# Residue Swaps in a Nanobody Against a Viral Riboflavin Kinase

## The target and its binding site

The target was a riboflavin kinase from Klosneuvirinae, a group of giant viruses; the sequence used may be only one domain of the protein. Riboflavin kinases convert riboflavin (vitamin B2) into flavin mononucleotide.

Target sequence: MEFPIRTSGVVIHGFGRGSKQLGFPTANLDIHIDNCDNGVFYGYANLPNEPKQKMVMSIGNNPHFENINKTYEVHILKNYDNDFYGEILTIEILGKIRDMKKFNSLDELIKAIEEDIEYAINKLNIKI

The site combined strand and loop residues of the target. The strands supplied R6, S8, V10, I12, G86, E87, I88 and T90, and the loops supplied D30, P48, N49 and Y85. V10, I12 and I88 offered greasy surface, P48 a compact nonpolar one, and D30 and E87 negative charge. Exposed strand backbone, notably at G86, offered hydrogen bonds.

The binder was a nanobody, a single antibody domain of 112 residues, numbered here sequentially along the chain and not by an antibody scheme.

Starting binder sequence: EVQLVESGGGLVQAGGSLRLSCVASGITLENGASAWYRQPPGNERDWVATIRKNKTYAADSVKGRFTVSRDNAKNTLYLQMNSLEPEDTATYYCWDAKDQIWGQGTLVTVSS

The predicted pose of the binder on its target:
């Protein structure tokens, strides 16, 4: 993968877990990125008429047997009162944080997400 | 020059219908993602409906009443608005992801 990758897609409900219940609401995007790795990535995202915001993105395999395409889940580092299902989200992917991994507990998952967010903030505060 | 130009707004009675048009120039809508937004008087701009490829999406508040469509040969986005309510009064804008640009808006006023 060569960065930056910039694309736009519609926010859909997909197979992902970026759950509001865990404190990390995510947007599933209806996009395709050629020759992309699975993993966790950092960059920016914006809705129309809004400034870009920091984001963490996971790219994984779609578990649905009829859809072999990858899943694209974005967590934007901003609080929203409502989800934005059906809106177009523009993303800019600037780098990879890590590979996908399995977790033995919910606590391990939450800590990994918190570390991903911290990594993304640190990288994005460096002028590029 | 890339431009989006909305038209078709006006004054209509509640229960009526309007069709809004958004003509694009300088970009091709066919392979992109396009949306309608609206800004009610004194309020922020709200999402109304989206079209990308062959799929359409609509906000819950307009689902079943508003239909977004695209004519690729005319490079034009449409919003068919039926069963209009006074709460639908707003300036309606089209937006396209290609250059992330807005049209100038067309005012729809729904009288009770």
């Amino acid at each position: 993968m060569e960065f930056p990758i910039r694309t736009s897609g519609v926010v859909i409900h997909g197979f992902g877990r970026g759950s509001k219940q865990l404190g990390f609401p995510t947007a599933n995007l209806d996009i395709h990125i050629d020759n992309c790795d699975n993993g966790v990535f950092y960059g920016y995202a914006n809705l129309p008429n809004e400034p870009k915001q920091k984001m963490v993105m996971s790219i994984g395999n779609n578990p649905h047997f009829e859809n072999i395409n990858k899943t694209y889940e974005v967590h934007i580092l901003k609080n929203y009162d409502n989800d934005f299902y059906g809106e177009i989200l523009t993303i800019e992917i600037l780098g990879k944080i890590r590979d996908m991994k399995k977790f033995n507990s919910l606590d391990e998952l939450i800590k990994a997400i918190e570390e991903d967010i911290e990594y993304a903030i640190n990288k994005l505060n460096i002028k590029i | 020059e890339v431009q989006l130009v909305e038209s078709g707004g006006g004054l209509v009675q509640a229960g009526g219908s309007l069709r809004l048009s958004c003509v694009a120039s300088g970009i091709t809508l066919e392979n992109g993602a396009s949306a309608w937004y609206r800004q009610p008087p004194g309020n922020e701009r709200d999402w109304v409906a989206t079209i990308r490829k062959n799929k359409t999406y609509a906000a819950d508040s307009v689902k079943g009443r508003f239909t977004v469509s695209r004519d690729n040969a005319k490079n034009t986005l449409y919003l068919q608005m039926n069963s209009l309510e006074p709460e639908d009064t707003a300036t309606y804008y089209c937006w396209d992801a290609k250059d992330q640009i807005w049209g100038q808006g067309t005012l729809v006023t729904v009288s009770s």

In the starting model, three binder loops (the CDRs) and part of the framework met the target. In CDR1, A33 lay against target I88. In CDR2, T50 touched I88 and hydrogen-bonded to the backbone of G86, R52 reached V10 and the backbone of D30, and Y57 covered V10, I12 and G86. In CDR3, W95 rested on P48 and I88, while Q100 contacted T90 and hydrogen-bonded to N46. Framework residues Y37, W47 and W102 extended the contact over P48, N49 and the stretch from Y85 to E87.

The structures and the effects on binding described here were all computed by a prediction model; they are presumably reasonable guesses, not measurements. Each mutant was compared with the template, meaning the best design up to that point.

## Y57T with Q100G

The double mutant Y57T, Q100G was classified, by prediction, as strongly affinity-reducing, so the starting design remained the template. In the template, the binder's Y57 lay across V10, I12 and G86 of the target, and Q100 touched T90 and hydrogen-bonded to N46. With both residues replaced, the model gave no reliable placement for either new one. Threonine is much smaller than tyrosine and glycine has no side chain, so a loss of contact surface is a plausible inference, though the two swaps cannot be separated.

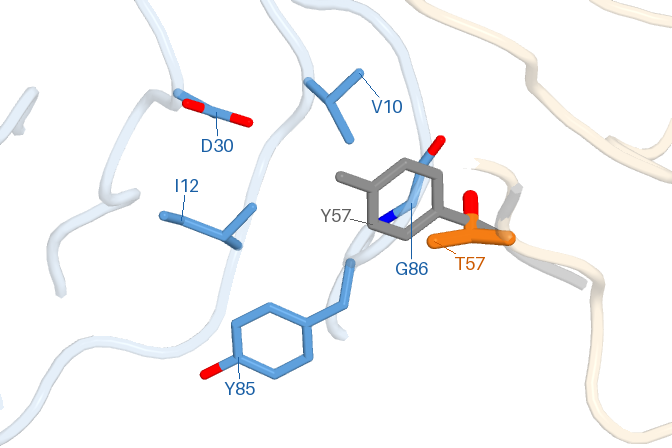
Close-up of Y57T in the binder, with the old side chain in gray, the new one in orange and target residues V10, I12, D30, Y85 and G86 in blue. Each close-up shows one of several predicted models, with close polar atoms joined by dashes; the text follows the consensus of the predictions, so the two can differ.

## A35V

A35V was predicted to leave the binder's hold on the target much looser than the template's, and the swap was not carried forward. A35 sits in CDR1, where its small side chain only grazed target I88. Valine is still nonpolar but bulkier, and the model could not place it dependably at the interface. One inference is that this part of CDR1 had little room for extra bulk, even of a kind that would normally suit a greasy neighbour such as I88.

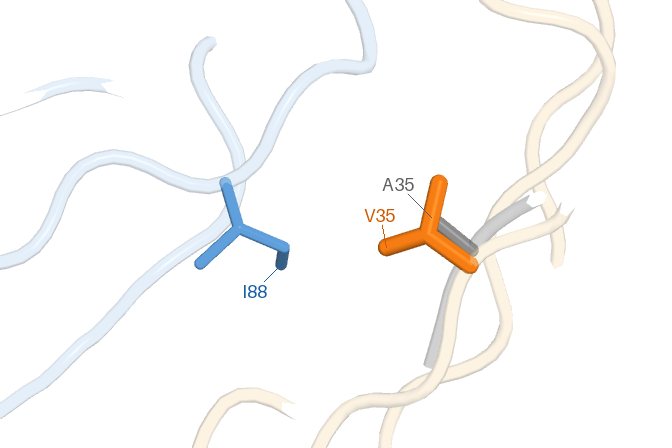
Close-up of A35V in the binder, with target residue I88.

## Y57R with A97Y

Y57R and A97Y together were predicted to render the binder far less potent than the template at binding the target, and the template stayed unchanged. Y57, in CDR2, had covered V10, I12 and G86 of the target; A97, in CDR3, had made only light contact with S8 and I88. Neither arginine nor the new tyrosine received a trustworthy position. Arginine's charge is a poor match for greasy V10 and I12, which may have contributed, but the share owed to each swap is unknown.

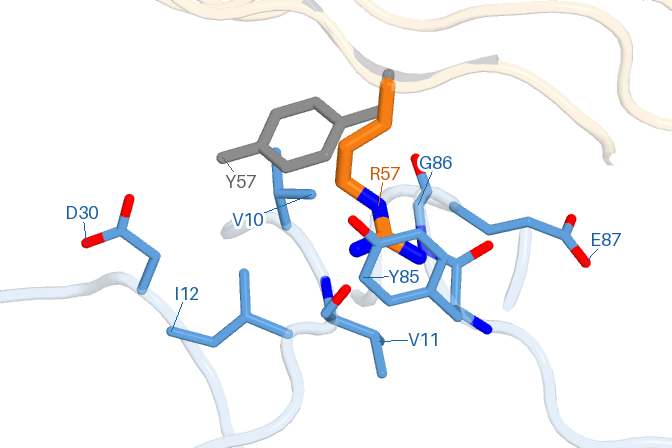
Close-up of Y57R in the binder, laid onto the earlier design's pose, with target residues V10, V11, I12, D30, Y85, G86 and E87.

## T50I

The mutant carrying T50I was predicted to underperform the template by a wide margin in binding the target, and the template kept its threonine. In CDR2, the side chain of T50 had hydrogen-bonded to the backbone of target G86 while also touching I88. Isoleucine offers more greasy surface but no hydroxyl group, so it could not have kept that hydrogen bond. The model found no convincing position for it, and the missing polar group is the likeliest simple reason.

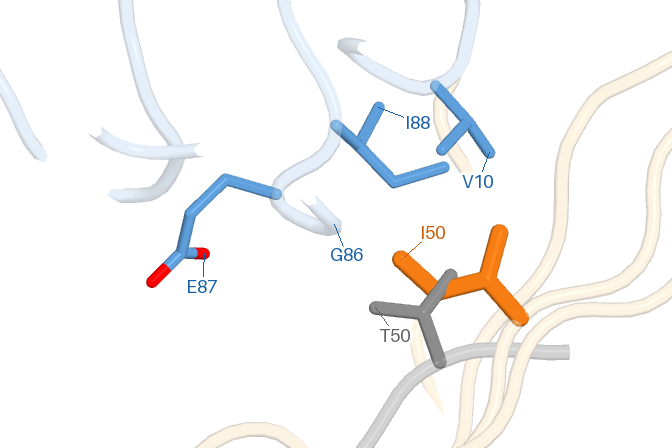
Close-up of T50I in the binder, with target residues V10, G86, E87 and I88.

## Y57M with Q100H

The pair Y57M and Q100H was flagged for a possible affinity loss, predicted to be large, and neither swap entered the template. Y57 had supplied an aromatic surface against V10, I12 and G86 of the target. Q100 had combined contact with T90 and a hydrogen bond to N46. Methionine is nonpolar but not aromatic, and histidine differs from glutamine in shape and chemistry; the model could place neither with assurance. Losing the aromatic ring at position 57 may have mattered, although the Q100H swap clouds that reading.

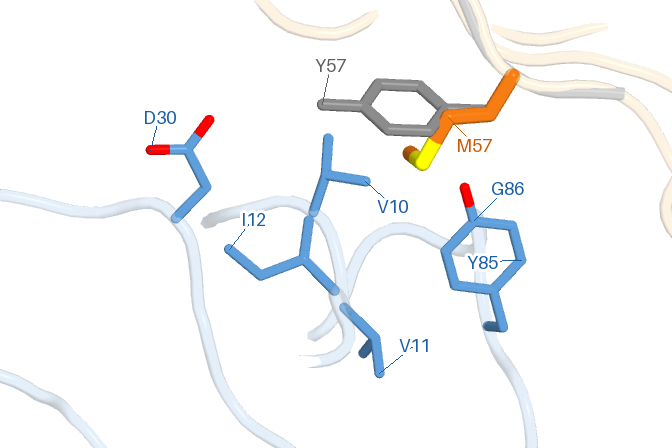
Close-up of Y57M in the binder, laid onto the earlier design's pose, with target residues V10, V11, I12, D30, Y85 and G86.

## K98V

The mutant K98V was classified as affinity-enhancing, again by prediction, and it became the new template. K98 lies in CDR3, but its side chain had no lasting contact with the target, and neither did the valine that replaced it. The swap exchanged a long, positively charged side chain for a short nonpolar one without creating a visible interaction. The contacts therefore do not explain the predicted gain.

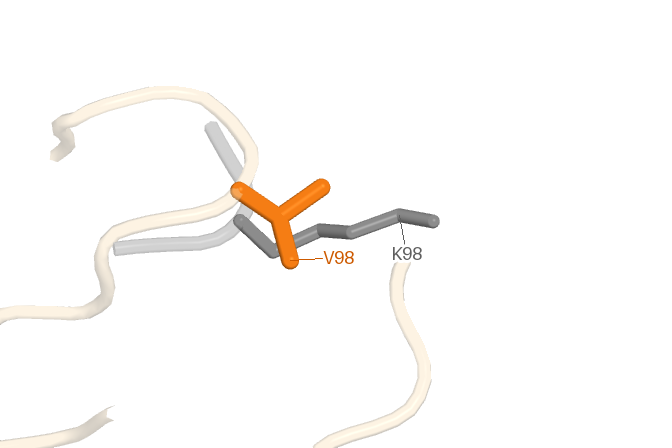
Close-up of K98V in the binder, with no target residue near enough to be drawn.

## G32N

Against the template now carrying V98, G32N was predicted to leave the binder's hold on the target looser, and it was dropped. Position 32, in CDR1, had no stable contact with the target either as glycine or as asparagine. Changes appeared elsewhere: the binder's Q100 gained a hydrogen bond to target T90, while W47 lost its contact with Y85. An indirect effect through the binder is possible, but the contact changes point both ways and do not settle the cause.

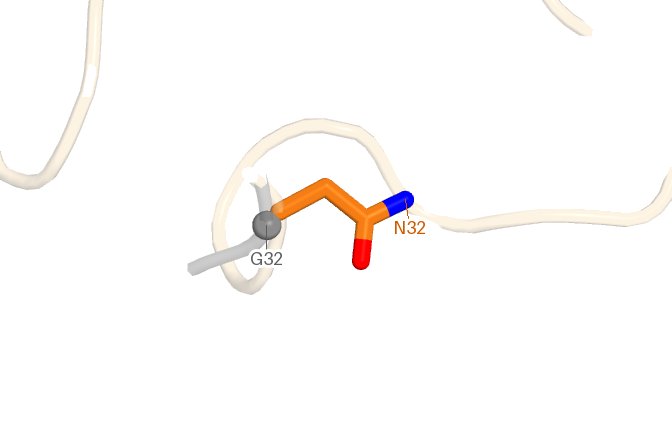
Close-up of G32N in the binder, with no target residue near enough to be drawn.

## W95D

W95D was predicted to render the binder far less potent than the template at binding the target, so W95 was retained. This CDR3 tryptophan had spread its large aromatic side chain over P48 and I88 of the target. Aspartate is small and negatively charged, and the model gave it no dependable position. The likely problem is the replacement of a broad nonpolar surface by a charged group facing nonpolar neighbours.

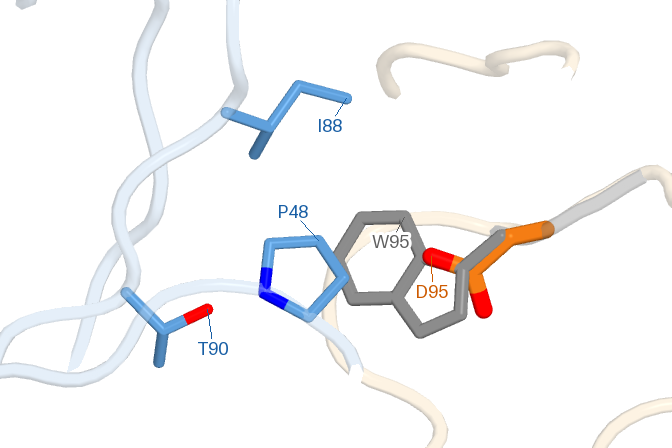
Close-up of W95D in the binder, laid onto the earlier design's pose, with target residues P48, I88 and T90.

## W95Q

The mutant carrying W95Q was predicted to fall far short of the template in binding the target, and the tryptophan again stayed. The contacts at stake were the same, with W95 of the binder lying against P48 and I88. Glutamine is uncharged, so this swap asked whether a neutral polar side chain could serve there. The model could not settle on a position for it. The inference is that the site relied on tryptophan's large aromatic surface, which glutamine cannot supply.

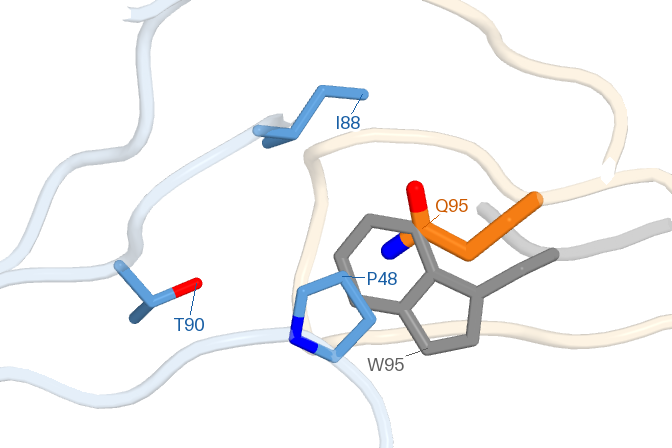
Close-up of W95Q in the binder, with target residues P48, I88 and T90.

## S34N with Y57F

S34N and Y57F together were flagged for a possible affinity loss, predicted to be severe, and the template was left as it was. Yet the contacts looked largely intact. N34 grazed target I88 as S34 had, and F57 still lay against V10 and G86 as Y57 did in this template. A97 even gained contact with I88, and Q100 gained a hydrogen bond to T90. Phenylalanine keeps tyrosine's ring but lacks its hydroxyl group, which may matter; the listed contacts do not show why the pair failed to match the template.

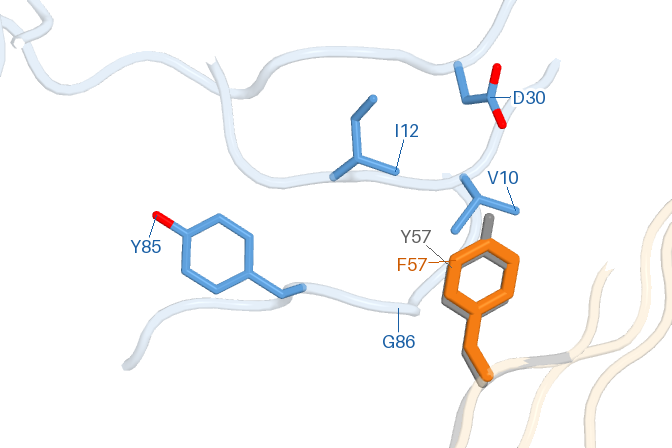
Close-up of Y57F in the binder, with target residues V10, I12, D30, Y85 and G86.

## A33Y

The mutant A33Y was classified as strongly affinity-reducing by prediction, and the template kept its alanine. A33, in CDR1, was small enough to sit directly against target I88. Tyrosine adds a large aromatic ring and a hydroxyl group, and its placement in the model was not credible. The simplest inference is one of size: a side chain this large probably did not fit where alanine had.

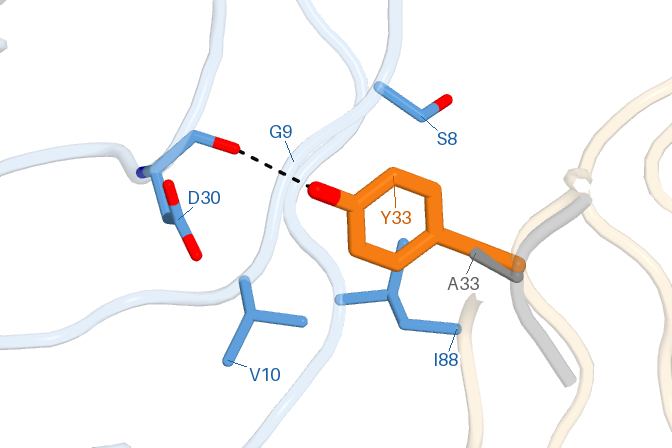
Close-up of A33Y in the binder, with target residues S8, G9, V10, D30 and I88.

## K55R with A97L

With K55R and A97L in place, the hold of the binder on the target was predicted to be looser than the template's, and both swaps were set aside. In CDR2, arginine preserved the salt bridge that K55 had made with target D30, as expected from its matching positive charge. In CDR3, leucine made firmer contact with S8 than A97 had. Against this, R52 lost contact with G9, and Q100 lost its contact with T90. Those losses may have outweighed the gain at S8, but the pair does not reveal which swap was responsible.

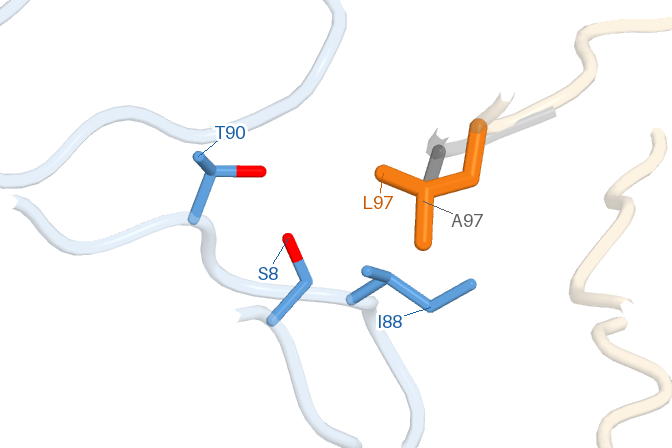
Close-up of A97L in the binder, with target residues S8, I88 and T90.

## V98E

V98E was predicted to render the binder about as potent as the template at binding the target; with no clear advantage, it was not adopted. The template's valine at this CDR3 position made no lasting contact with the target, and glutamate made none either. Exchanging a nonpolar side chain for a negatively charged one thus had little predicted consequence, which is reasonable for a residue that does not engage the target directly.

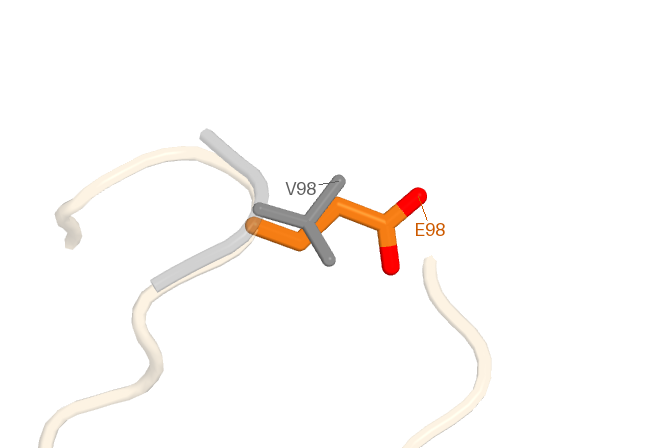
Close-up of V98E in the binder, with no target residue near enough to be drawn.

## T50A

The mutant carrying T50A was predicted to underperform the template greatly in binding the target, so T50 remained. The threonine's side chain had hydrogen-bonded to the backbone of target G86 and touched I88. Alanine is smaller and has no hydroxyl group, and the model offered no firm position for it. Since isoleucine, which is larger, had also been predicted to do badly here, the feature both replacements lacked, the hydroxyl, is the more plausible explanation.

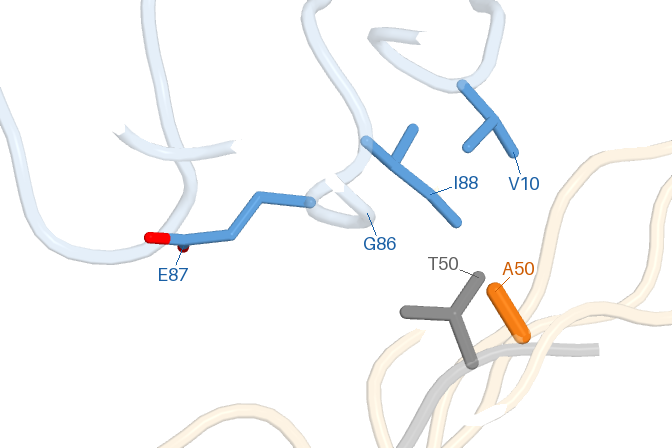
Close-up of T50A in the binder, with target residues V10, G86, E87 and I88.

## Y57L

Y57L was flagged for a possible affinity loss, predicted to be large, and the template was unchanged. This swap stood alone, so its outcome could be assigned to position 57. Tyrosine had made solid contact with V10 and G86 of the target; leucine only skimmed V10, Y85 and G86. Nearby, the binder's R52 also lost contact with G9. Leucine is nonpolar, so greasiness alone was evidently not enough in the model, and the loss of the broader aromatic side chain is a reasonable inference.

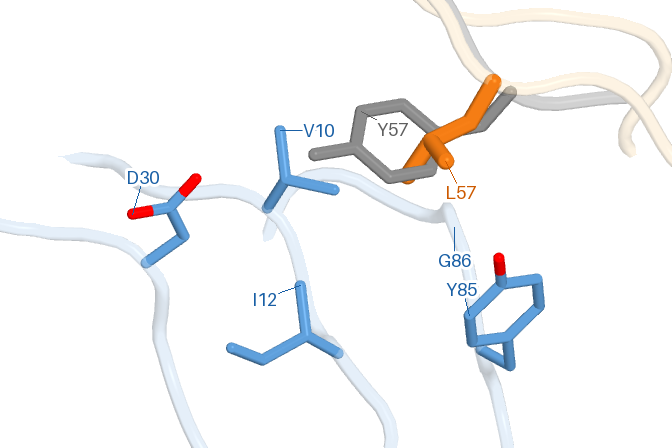
Close-up of Y57L in the binder, with target residues V10, I12, D30, Y85 and G86.

## A33W

The mutant A33W was classified as affinity-reducing, with a large predicted effect, and the alanine was kept. A33 had rested against target I88 with almost no bulk of its own. Tryptophan, the largest of the standard side chains, could not be positioned with any certainty. As with tyrosine at this position, the size of the new side chain is the most likely obstacle, even though an aromatic group might otherwise have suited I88.

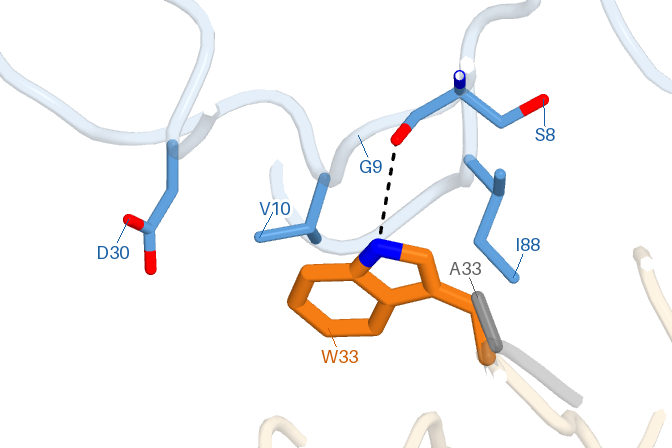
Close-up of A33W in the binder, with target residues S8, G9, V10, D30 and I88.

## S34M with R52S

S34M and R52S together were predicted to leave the binder's hold on the target tighter than the template's, and both were carried forward. M34 merely grazed target I88, as S34 had. At position 52, serine gave up arginine's contact with G9 and its hydrogen bond to the backbone of D30, keeping only a light touch on V10.

Other binder residues shifted. K53 formed a salt bridge with D30, the backbone of R45 hydrogen-bonded to N49, and Y37 gained contact with N49 while losing its contact and hydrogen bond with E87. W47 lost contact with Y85. The new salt bridge may have compensated for the loss of R52, but the gain belongs to the pair, not to either swap alone.

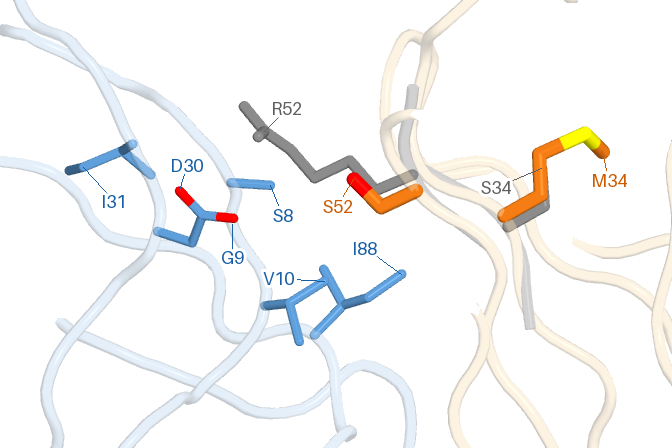
Close-up of S34M and R52S in the binder, with target residues S8, G9, V10, D30, I31 and I88.

## Y57N

Tested in the template now carrying M34, S52 and V98, Y57N was predicted to render the binder far less potent at binding the target, and Y57 was kept. Asparagine retained contact with target G86 but lost the contact that tyrosine had made with V10. The salt bridge between the binder's K53 and target D30 also disappeared. Asparagine is smaller, polar and not aromatic, so it was probably a poor substitute against V10.

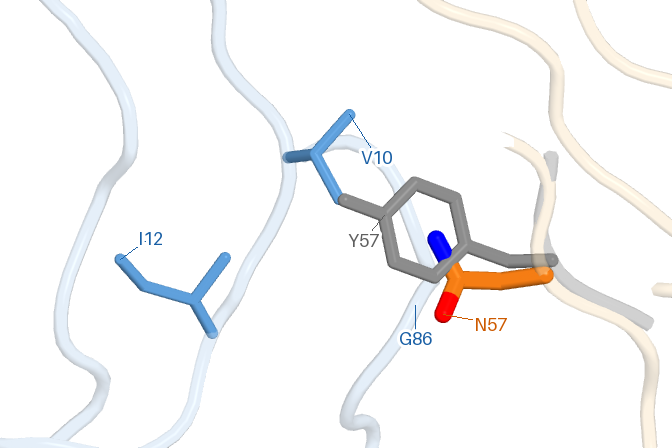
Close-up of Y57N in the binder, with target residues V10, I12 and G86.

## K53G with A97G

The mutant carrying K53G and A97G was predicted to underperform the template in binding the target, and neither swap was adopted. Glycine at position 53 could not make the salt bridge that K53 had formed with target D30. At position 97, glycine's backbone gained a hydrogen bond to T90.

Y37 regained its contact and hydrogen bond with E87, and W47 hydrogen-bonded to the backbone of G86. In exchange, Y37 lost contact with N49, R45 lost its backbone hydrogen bond to N49, and Q100 lost its hydrogen bond to S8. The missing charge pair is a plausible contributor, but the two swaps were not separated.

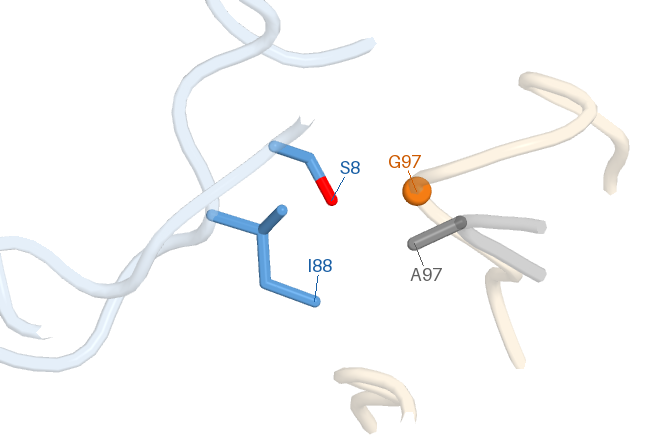
Close-up of A97G in the binder, with target residues S8 and I88.

## The final design

The best design was the template carrying S34M, R52S and K98V. It was predicted to bind far better than the starting nanobody, although the model was only moderately confident in its interface.

Final binder sequence: EVQLVESGGGLVQAGGSLRLSCVASGITLENGAMAWYRQPPGNERDWVATISKNKTYAADSVKGRFTVSRDNAKNTLYLQMNSLEPEDTATYYCWDAVDQIWGQGTLVTVSS

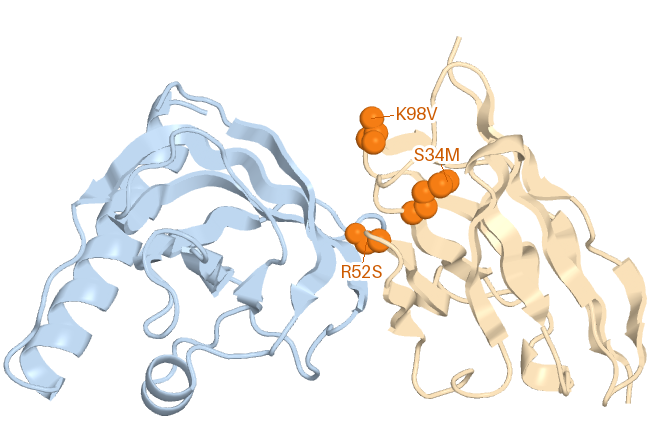
The whole final complex, with the target in pale blue, the binder in pale orange and the side chains that differ from the start as orange spheres.

## What this target wants from a binder

The predictions favoured a binder that set aromatic side chains against the target's nonpolar patches. W95 served P48 and I88, and both polar replacements tried there, one charged and one neutral, were predicted to be much worse. Y57 served V10 and G86. Leucine and asparagine, each tested alone, were strongly disfavoured, so tyrosine was the best-supported choice. Phenylalanine remained less certain because it was tried only alongside S34N.

Close to I88, the predictions favoured a small residue at position 33, where tyrosine and tryptophan both appeared too large. Position 35 likewise favoured alanine over valine. At position 50, they favoured threonine, whose side chain could hydrogen-bond to the backbone of G86; neither alanine nor isoleucine could replace it.

A positive charge facing D30 appeared useful, first from K55 and later from K53, although no swap isolated its value. Q100 was worth keeping for its polar contacts, which in the final model reached R6, S8 and T90, but its replacements were tested only together with changes at Y57. Every change at A97 was likewise made in company, so the preference for alanine there is tentative.

Position 98 was more permissive: valine was predicted to improve on lysine, and glutamate to match valine, without target contacts to explain either result. The advantage of M34 with S52 should be treated as a property of the pair. Overall, the predictions advised against removing the aromatic surfaces at 57 and 95, losing the hydroxyl at 50, or adding bulk at 33 and 35.